Researcher: The target is the bacterial cold shock protein ScoF, and the binder is a nanobody, numbered sequentially along its chain.

Target: MAEGRIKKLTDKGFGFIDTGRGADMFFHMSNLEGVRFDDLREGQQVSYNPGRGPKGERAENVRPI

Starting binder: EVQLQASGGGLVQPGGSLRLSCAASGIILSDLVVSWYRQAPGKQREVVATILTDGITTYQDSVEGRFTISRDMAKNTVYLQMNSLKPEDTAVYFCNADRVYGGYREYWGQGTQVTVSS

Here is the predicted structure of the unmutated complex.
Amino acid sequence: MAEGRIKKLTDKGFGFIDTGRGADMFFHMSNLEGVRFDDLREGQQVSYNPGRGPKGERAENVRPI
Amino acid sequence: EVQLQASGGGLVQPGGSLRLSCAASGIILSDLVVSWYRQAPGKQREVVATILTDGITTYQDSVEGRFTISRDMAKNTVYLQMNSLKPEDTAVYFCNADRVYGGYREYWGQGTQVTVSS
């Protein structure tokens, strides 16, 4: 379980988490828990698990904290 | 140079169908998140359908069940099948692609007009 802050949100249901390690991590709303994507804001703290996508790493179990 | 070309628009009657195509050169569409947007006169551009790199699809509520986004990896092309068309679907439709791994980058194609009218 890692923590980060939402850096970017798009109107396509995906965004990026600032992990504090220089590389941003992609997440999609299908991996969002406990909140609607439309209620997220940039700067929101989240917890997540690093996961795998077919073309690269993506965040899973994304939750506001 | 990356280029996206949307095509397949036209004039159809209510209840009709069209299939839009987004063909790419200079980049592999299956490596990208691909979306269709539409913009009606006097309205803001809105996303109608998206397909992720792993094939997961999402749709705007007003088109779910009527529109299907799909891709043909051999042709490097993404489609939007539009069924049960309504006058409210009249808009210019745009193809959009996002590289979401290895640095975020967005690409836009030119639009194709869809008109639904008696």
């Amino acid at each position: 379980m890692a923590e980060g802050r939402i850096k970017k949100l798009t109107d396509k249901g995906f965004g990026f988490i600032d992990t504090g390690r220089g590389a941003d991590m992609f997440f999609h709303m299908s991996n969002l828990e406990g909140v609607r994507f439309d209620d997220l804001r940039e700067g929101q703290q989240v917890s997540y698990n690093p996961g795998r996508g077919p073309k690269g790493e993506r965040a899973e179990n994304v939750r506001p904290i | 140079e990356v280029q996206l070309q949307a095509s397949g628009g036209g004039l159809v009657q209510p209840g009709g169908s069209l299939r839009l195509s987004c063909a790419a050169s200079g980049i592999i569409l299956s490596d990208l998140v691909v979306s269709w947007y539409r913009q009606a006169p006097g309205k803001q551009r809105e996303v109608v359908a998206t397909i992720l790199t792993d094939g997961i699809t999402t749709y705007q509520d007003s088109v779910e069940g009527r529109f299907t986004i799909s891709r043909d990896m051999a042709k490097n092309t993404v489609y939007l099948q539009m069924n049960s068309l309504k006058p409210e679907d009249t808009a210019v439709y745009f193809c959009n692609a996002d590289r979401v791994y290895g640095g975020y980058r967005e690409y836009w194609g030119q639009g194709t007009q869809v008109t639904v009218s008696s």

Where is the site?

Modeller: It spans a strand surface bearing target Phe14, Phe16, Phe26 and His28, flanked by one loop carrying Asp11 and Lys12 and another carrying Pro54 and Lys55. All structures and effects here are a model's predictions, plausible but unverified by measurement. Each mutant is compared with the baseline, the best design so far, and only improvements are kept.

Researcher: Evaluate the effect of Val100Pro on affinity.

Modeller: Val100, in CDR3, rests against target Phe14, Phe16 and Phe26. Predicted affinity decreases sharply, and the mutant has no reliable placement. Proline restricts the backbone and removes an amide hydrogen, which may distort the loop covering these rings.

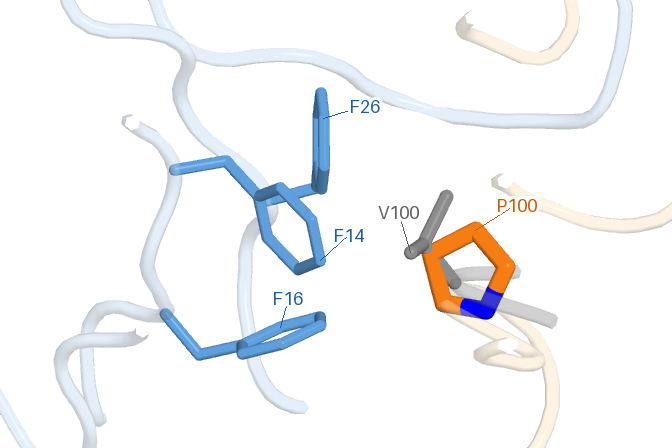
Val100Pro beside target Phe14, Phe16 and Phe26, with the old side chain gray, the new one orange and target residues blue. In every panel, a dashed line is a polar contact in that particular model; some don't hold up in repeat predictions, and the text doesn't count them.

Researcher: If we introduce Tyr101Leu, should we expect the binder to improve?

Modeller: This CDR3 tyrosine contacts target Phe26, Lys55, Gly56 and Glu57, and hydrogen-bonds to Arg58. Expect a decline. The new contacts are uncertain, but leucine probably cannot cover that stretch as a flat ring does.

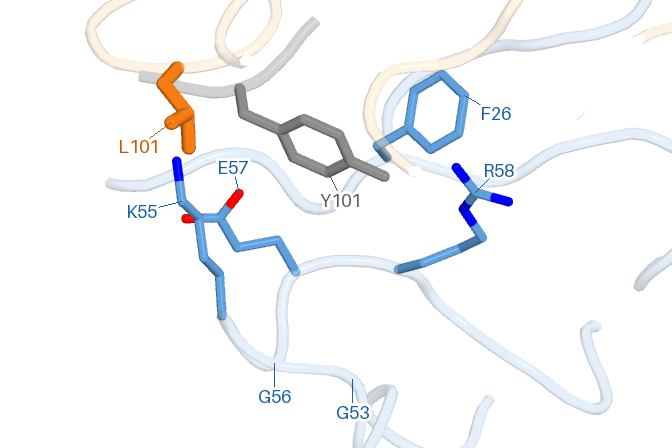
Tyr101Leu beside target Phe26, Lys55 and Arg58.

Researcher: What's the binding verdict on Leu32Asp/Tyr101Trp?

Modeller: Leu32, in CDR1, has no consistent target contact, while Tyr101 lies against target Phe26 and the Lys55 loop. The verdict is unfavorable: weaker predicted binding. No dependable arrangement emerges, and the effect of the added charge cannot be separated from that of the larger ring.

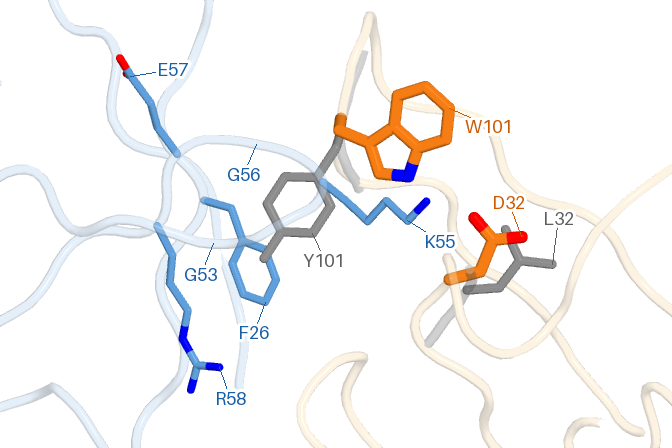
Leu32Asp/Tyr101Trp with target Phe26, Lys55 and Glu57.

Researcher: Identify the impact of Ser30Arg/Ser35Glu on binding strength.

Modeller: Both serines are in CDR1, where Ser30 grazes target Lys55 and Ser35 touches target Lys12. Computed binding strength decreases, with the geometry unresolved. Arginine might repel Lys55, or glutamate might crowd the space around Lys12, which already has acidic partners.

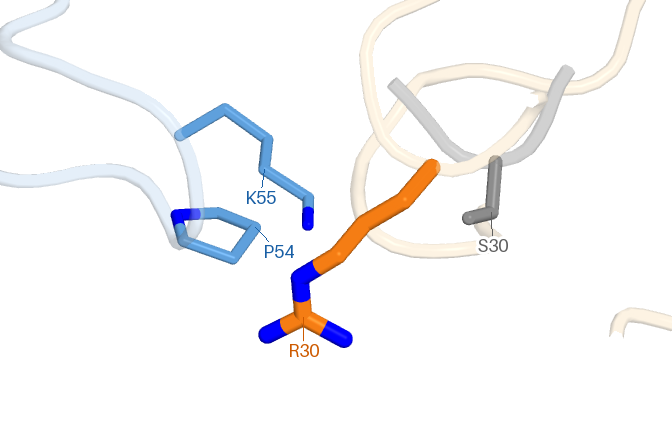
Ser30Arg, overlaid on the earlier design's pose, near target Pro54 and Lys55.

Researcher: How does Asp31Tyr/Tyr104Phe affect affinity?

Modeller: Asp31 in CDR1 forms a salt bridge with target Lys55, and Tyr104 in CDR3 lies against target Lys8, Phe14 and Phe16. Modelled affinity falls steeply, and the binder's position becomes unclear. Losing the charge, adding bulk at 31 or removing the hydroxyl at 104 could each contribute.

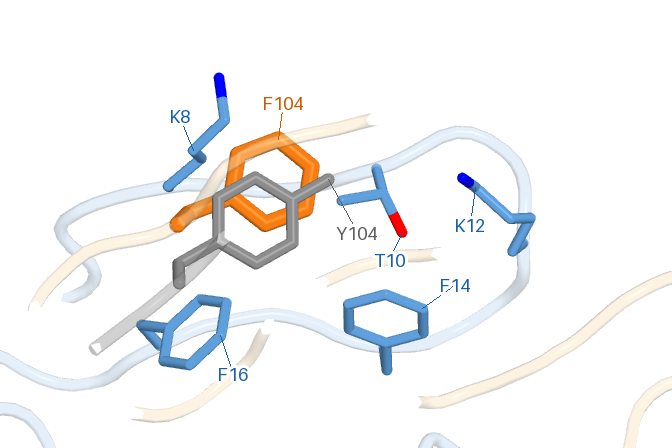
Tyr104Phe among target Lys8, Phe14 and Phe16.

Researcher: Should we expect an improvement from Tyr101Phe?

Modeller: This removes only the hydroxyl from the tyrosine that hydrogen-bonds to target Arg58. No, expect a decline. The ring keeps target Lys55 and Gly56 but loses Phe26, Glu57 and the Arg58 bond. Although binder Thr53 now bonds to Arg58, the result suggests that a polar anchor helps seat the ring.

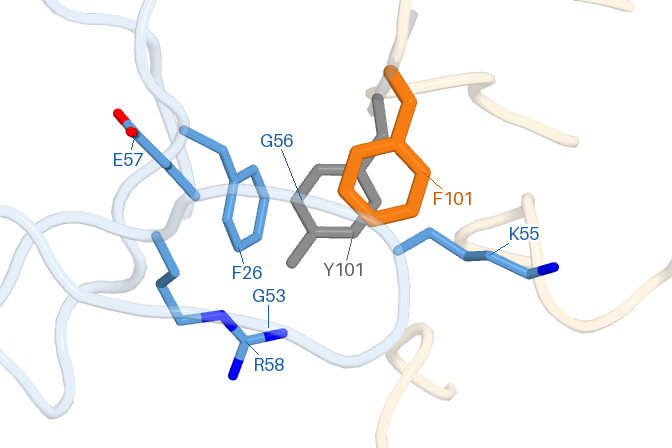
Tyr101Phe with target Lys55, Gly56 and Arg58.

Researcher: What's the verdict on Val100Trp?

Modeller: The valine fits against the target's three clustered phenylalanines. The prediction is strongly unfavorable: much weaker binding, without a trustworthy pose. Tryptophan is hydrophobic too, but probably too large for this space.

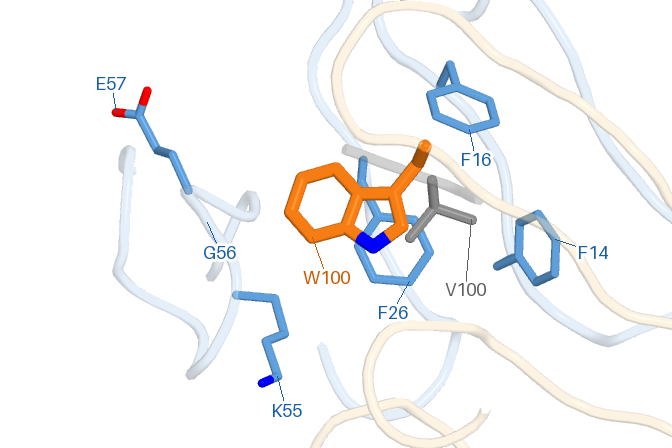
Val100Trp, overlaid on the earlier design's pose, against target Phe14, Phe16 and Phe26.

Researcher: What does Asp98Gly/Glu106Ala do to binding strength?

Modeller: Both CDR3 acids form salt bridges with target Lys12, and Asp98 also touches target Phe14. Predicted binding strength drops greatly. The complex is poorly defined, plausibly because the lysine loses both charge partners, though glycine may also loosen the loop.

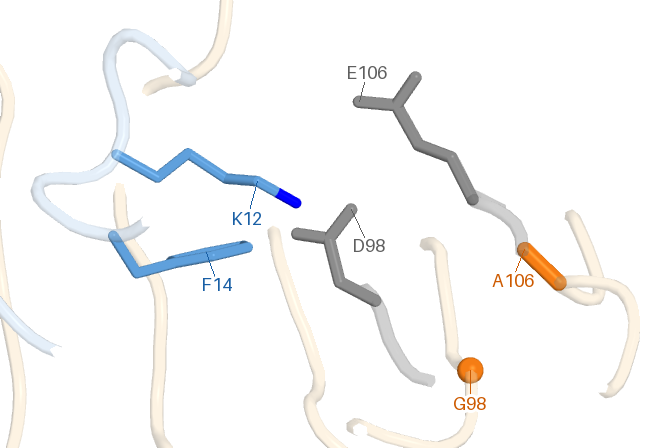
Asp98Gly/Glu106Ala around target Lys12 and Phe14.

Researcher: Evaluate Asp98Glu/Tyr104Phe for affinity.

Modeller: Asp98 pairs with target Lys12, and Tyr104 covers target Lys8, Phe14 and Phe16. Expected affinity decreases sharply, and no contacts can be assigned reliably. Both charge and ring survive, so the acid's exact reach, the tyrosine hydroxyl, or both seem to matter.

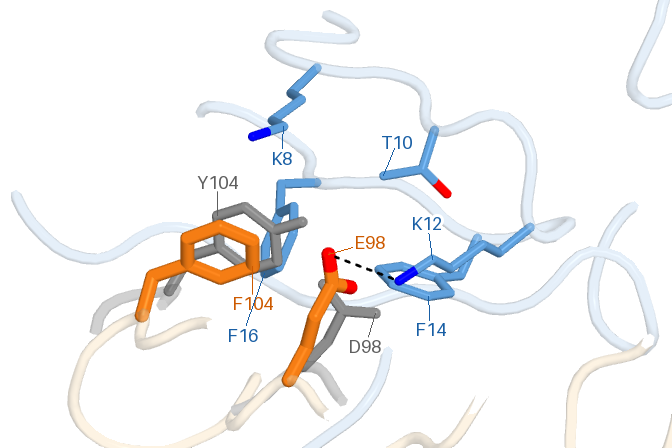
Asp98Glu/Tyr104Phe with target Lys8, Lys12, Phe14 and Phe16.

Researcher: Would Tyr104Ala improve the binder?

Modeller: It replaces the ring lying on target Lys8, Phe14 and Phe16 with a methyl side chain. No, a decline is expected. The placement is uncertain, but alanine likely leaves part of that hydrophobic surface uncovered.

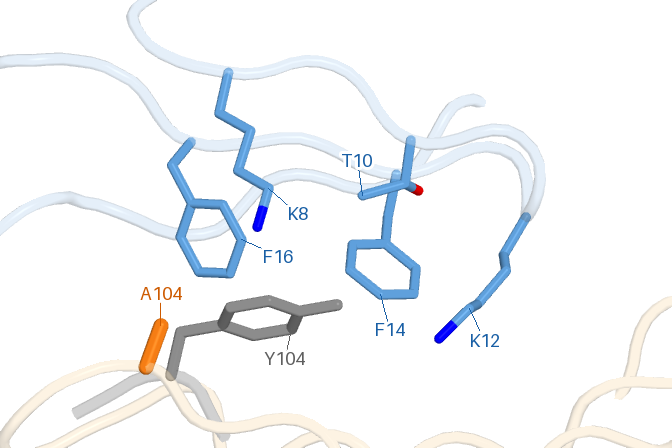
Tyr104Ala facing target Lys8, Phe14 and Phe16.

Researcher: What's the binding verdict on Tyr101Asn/Glu106Trp?

Modeller: Tyr101 spans target Phe26 and the Lys55 loop, while Glu106 pairs with target Lys12. It is unfavorable: weaker modelled binding, with no settled orientation. The pair removes an aromatic contact and a salt bridge, and either loss could be responsible.

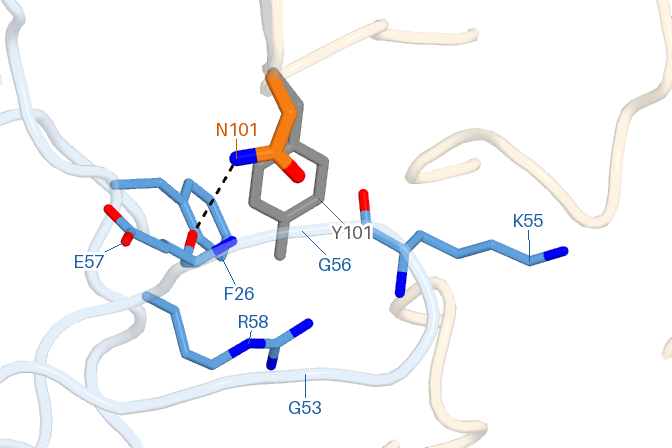
Tyr101Asn near target Phe26, Lys55 and Arg58.

Researcher: Identify the impact of Val100Leu.

Modeller: Valine reaches target Phe14, Phe16 and Phe26. Computed binding strength decreases, so the starting design remains the baseline. Leucine touches Phe16 and Phe26 but misses Phe14, and binder Tyr101 loses target Phe26 and its bond to Arg58. Even one extra carbon may disturb the neighboring ring.

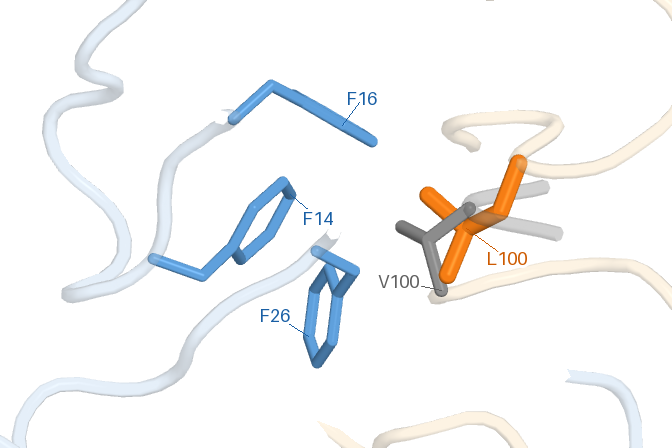
Val100Leu against target Phe14, Phe16 and Phe26.

Researcher: What effect does Leu29Ser/Asp31Ile have on affinity?

Modeller: In CDR1, Leu29 makes no lasting target contact, and Asp31 has the salt bridge to target Lys55. Predicted affinity increases, and this becomes the baseline. Ile31 only brushes that lysine, but Ser29 makes a backbone hydrogen bond to it. Binder Leu32 now meets target Phe26 and Lys55, and binder Thr50 meets target Lys12.

In exchange, binder Val100 loses target Phe14, and binder Tyr101 loses target Phe26 and the Arg58 bond. CDR1 may settle into a fit that outweighs these losses, though neither mutation can be credited alone.

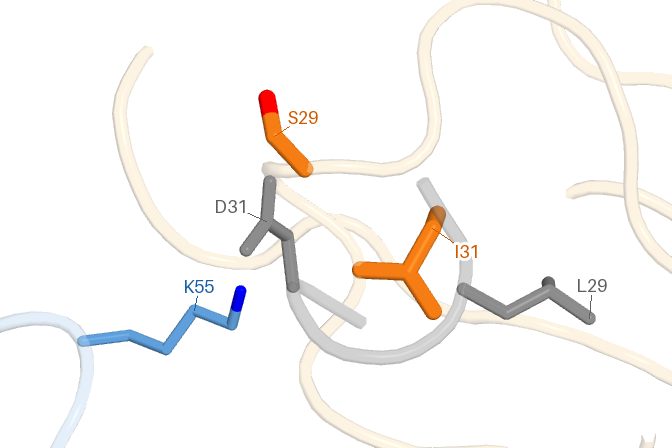
Leu29Ser/Asp31Ile around target Lys55.

Researcher: If we add Leu32Tyr/Val33Pro, should we expect improvement?

Modeller: Leu32 now touches target Phe26 and Lys55, and its CDR1 neighbor Val33 touches target Phe14. No, expect a large decline. Pro33 keeps Phe14, but Tyr32 finds no stable partner. Binder Ser29 and Thr53 also lose target Lys55, and binder Thr50 loses target Lys12. The bulkier ring or the stiffer backbone may shift CDR1 and nearby CDR2.

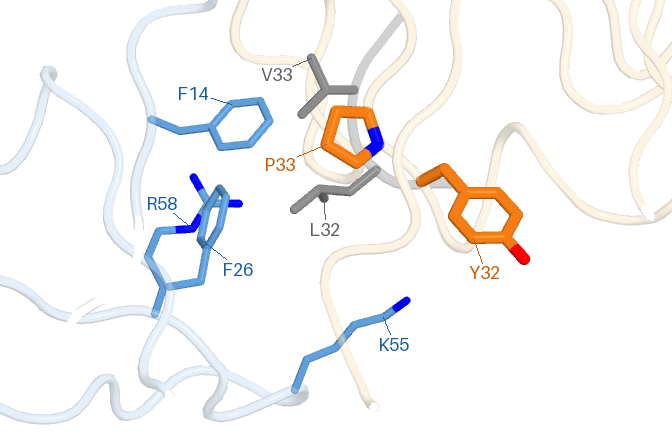
Leu32Tyr/Val33Pro with target Phe14, Phe26 and Lys55.

Researcher: What's the verdict on Leu32Asp/Asp54Trp?

Modeller: Leu32 lies against target Phe26 and Lys55. Asp54, in CDR2, touches target Pro54 and forms a salt bridge with target Arg58. The verdict is favorable: stronger predicted binding, so both mutations join the baseline.

Asp32 forms a salt bridge with target Lys55, while Trp54 gives up Arg58 and covers target Phe26, Pro54 and Lys55. The backbone bond to Lys55 passes from binder Ser29 to Ile31. Binder Val100 regains target Phe14, while binder Thr50 and Thr53 lose their lysine contacts. The mutations may be complementary, with the acid serving the lysine and the indole taking over leucine's hydrophobic role.

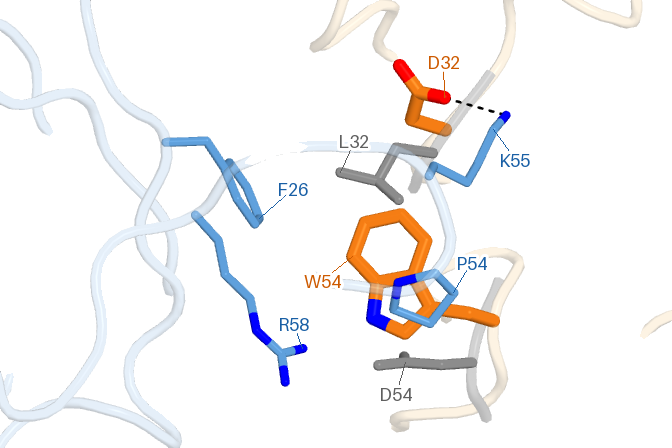
Leu32Asp/Asp54Trp with target Phe26, Pro54, Lys55 and Arg58.

Researcher: Identify the impact of Tyr101Trp on this baseline.

Modeller: Here Tyr101 contacts target Phe26, Lys55, Gly56 and Glu57, and hydrogen-bonds to the Glu57 backbone. Modelled binding strength increases, and the mutation is kept. Tryptophan retains that bond and the contacts with Phe26, Lys55 and Gly56, and extends to target Gly53 and Pro54. The backbone bond to Lys55 returns from binder Ile31 to Ser29, while binder Trp54 loses target Lys55 and binder Val100 loses target Phe14.

The indole probably suits this loop because it is broad and, unlike phenylalanine, can donate a hydrogen bond. Yet Leu32Asp/Tyr101Trp is unfavorable in the starting design, so that pair apparently needs one or more of the changes at binder positions 29, 31 and 54.

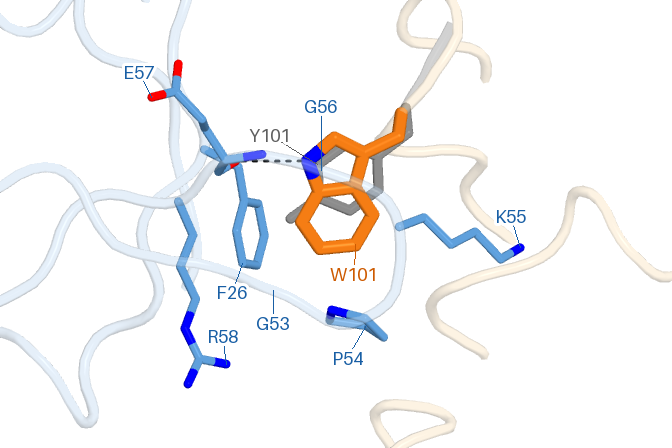
Tyr101Trp beside target Phe26 and the stretch from Gly53 to Arg58.

Researcher: Which design is best overall?

Modeller: The one carrying Leu29Ser/Asp31Ile/Leu32Asp/Asp54Trp/Tyr101Trp. It is predicted to be far better than the start, with a confidently modelled interface.

Final binder: EVQLQASGGGLVQPGGSLRLSCAASGIISSIDVVSWYRQAPGKQREVVATILTWGITTYQDSVEGRFTISRDMAKNTVYLQMNSLKPEDTAVYFCNADRVWGGYREYWGQGTQVTVSS

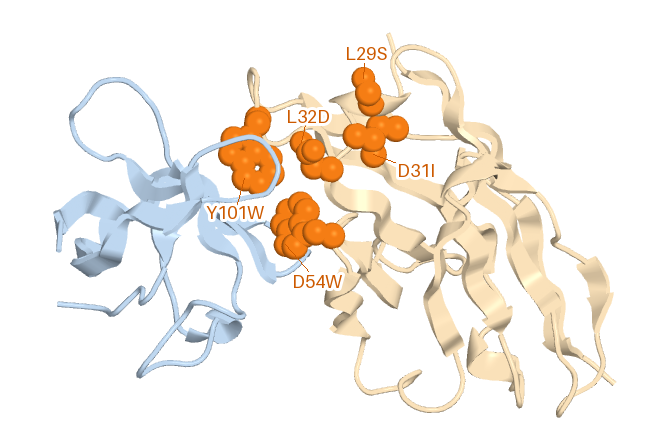
The whole final complex, with the target pale blue, the binder pale orange and side chains that differ from the start as orange spheres.

Researcher: What does this target want from a binder?

Modeller: Over the target's phenylalanines, the predictions favor a compact valine at binder position 100 and tyrosine at 104. Around target Lys12, they favor keeping binder Asp98 and Glu106 as charge partners and Asn96 as a hydrogen-bond partner, with framework Tyr37 bonding to target Asp11. At target Phe26 and the Lys55 loop, they favor tryptophans at binder positions 54 and 101 and an acid at 32, in the company of Ser29 and Ile31.

They disfavor proline or larger side chains at 100, leucine or phenylalanine at 101, alanine at 104, the Leu32Tyr/Val33Pro pair, and the combinations that alter the acids around target Lys12. They also favor judging mutations in context, since a pair that hurts one design can belong to a better one once its neighbors change.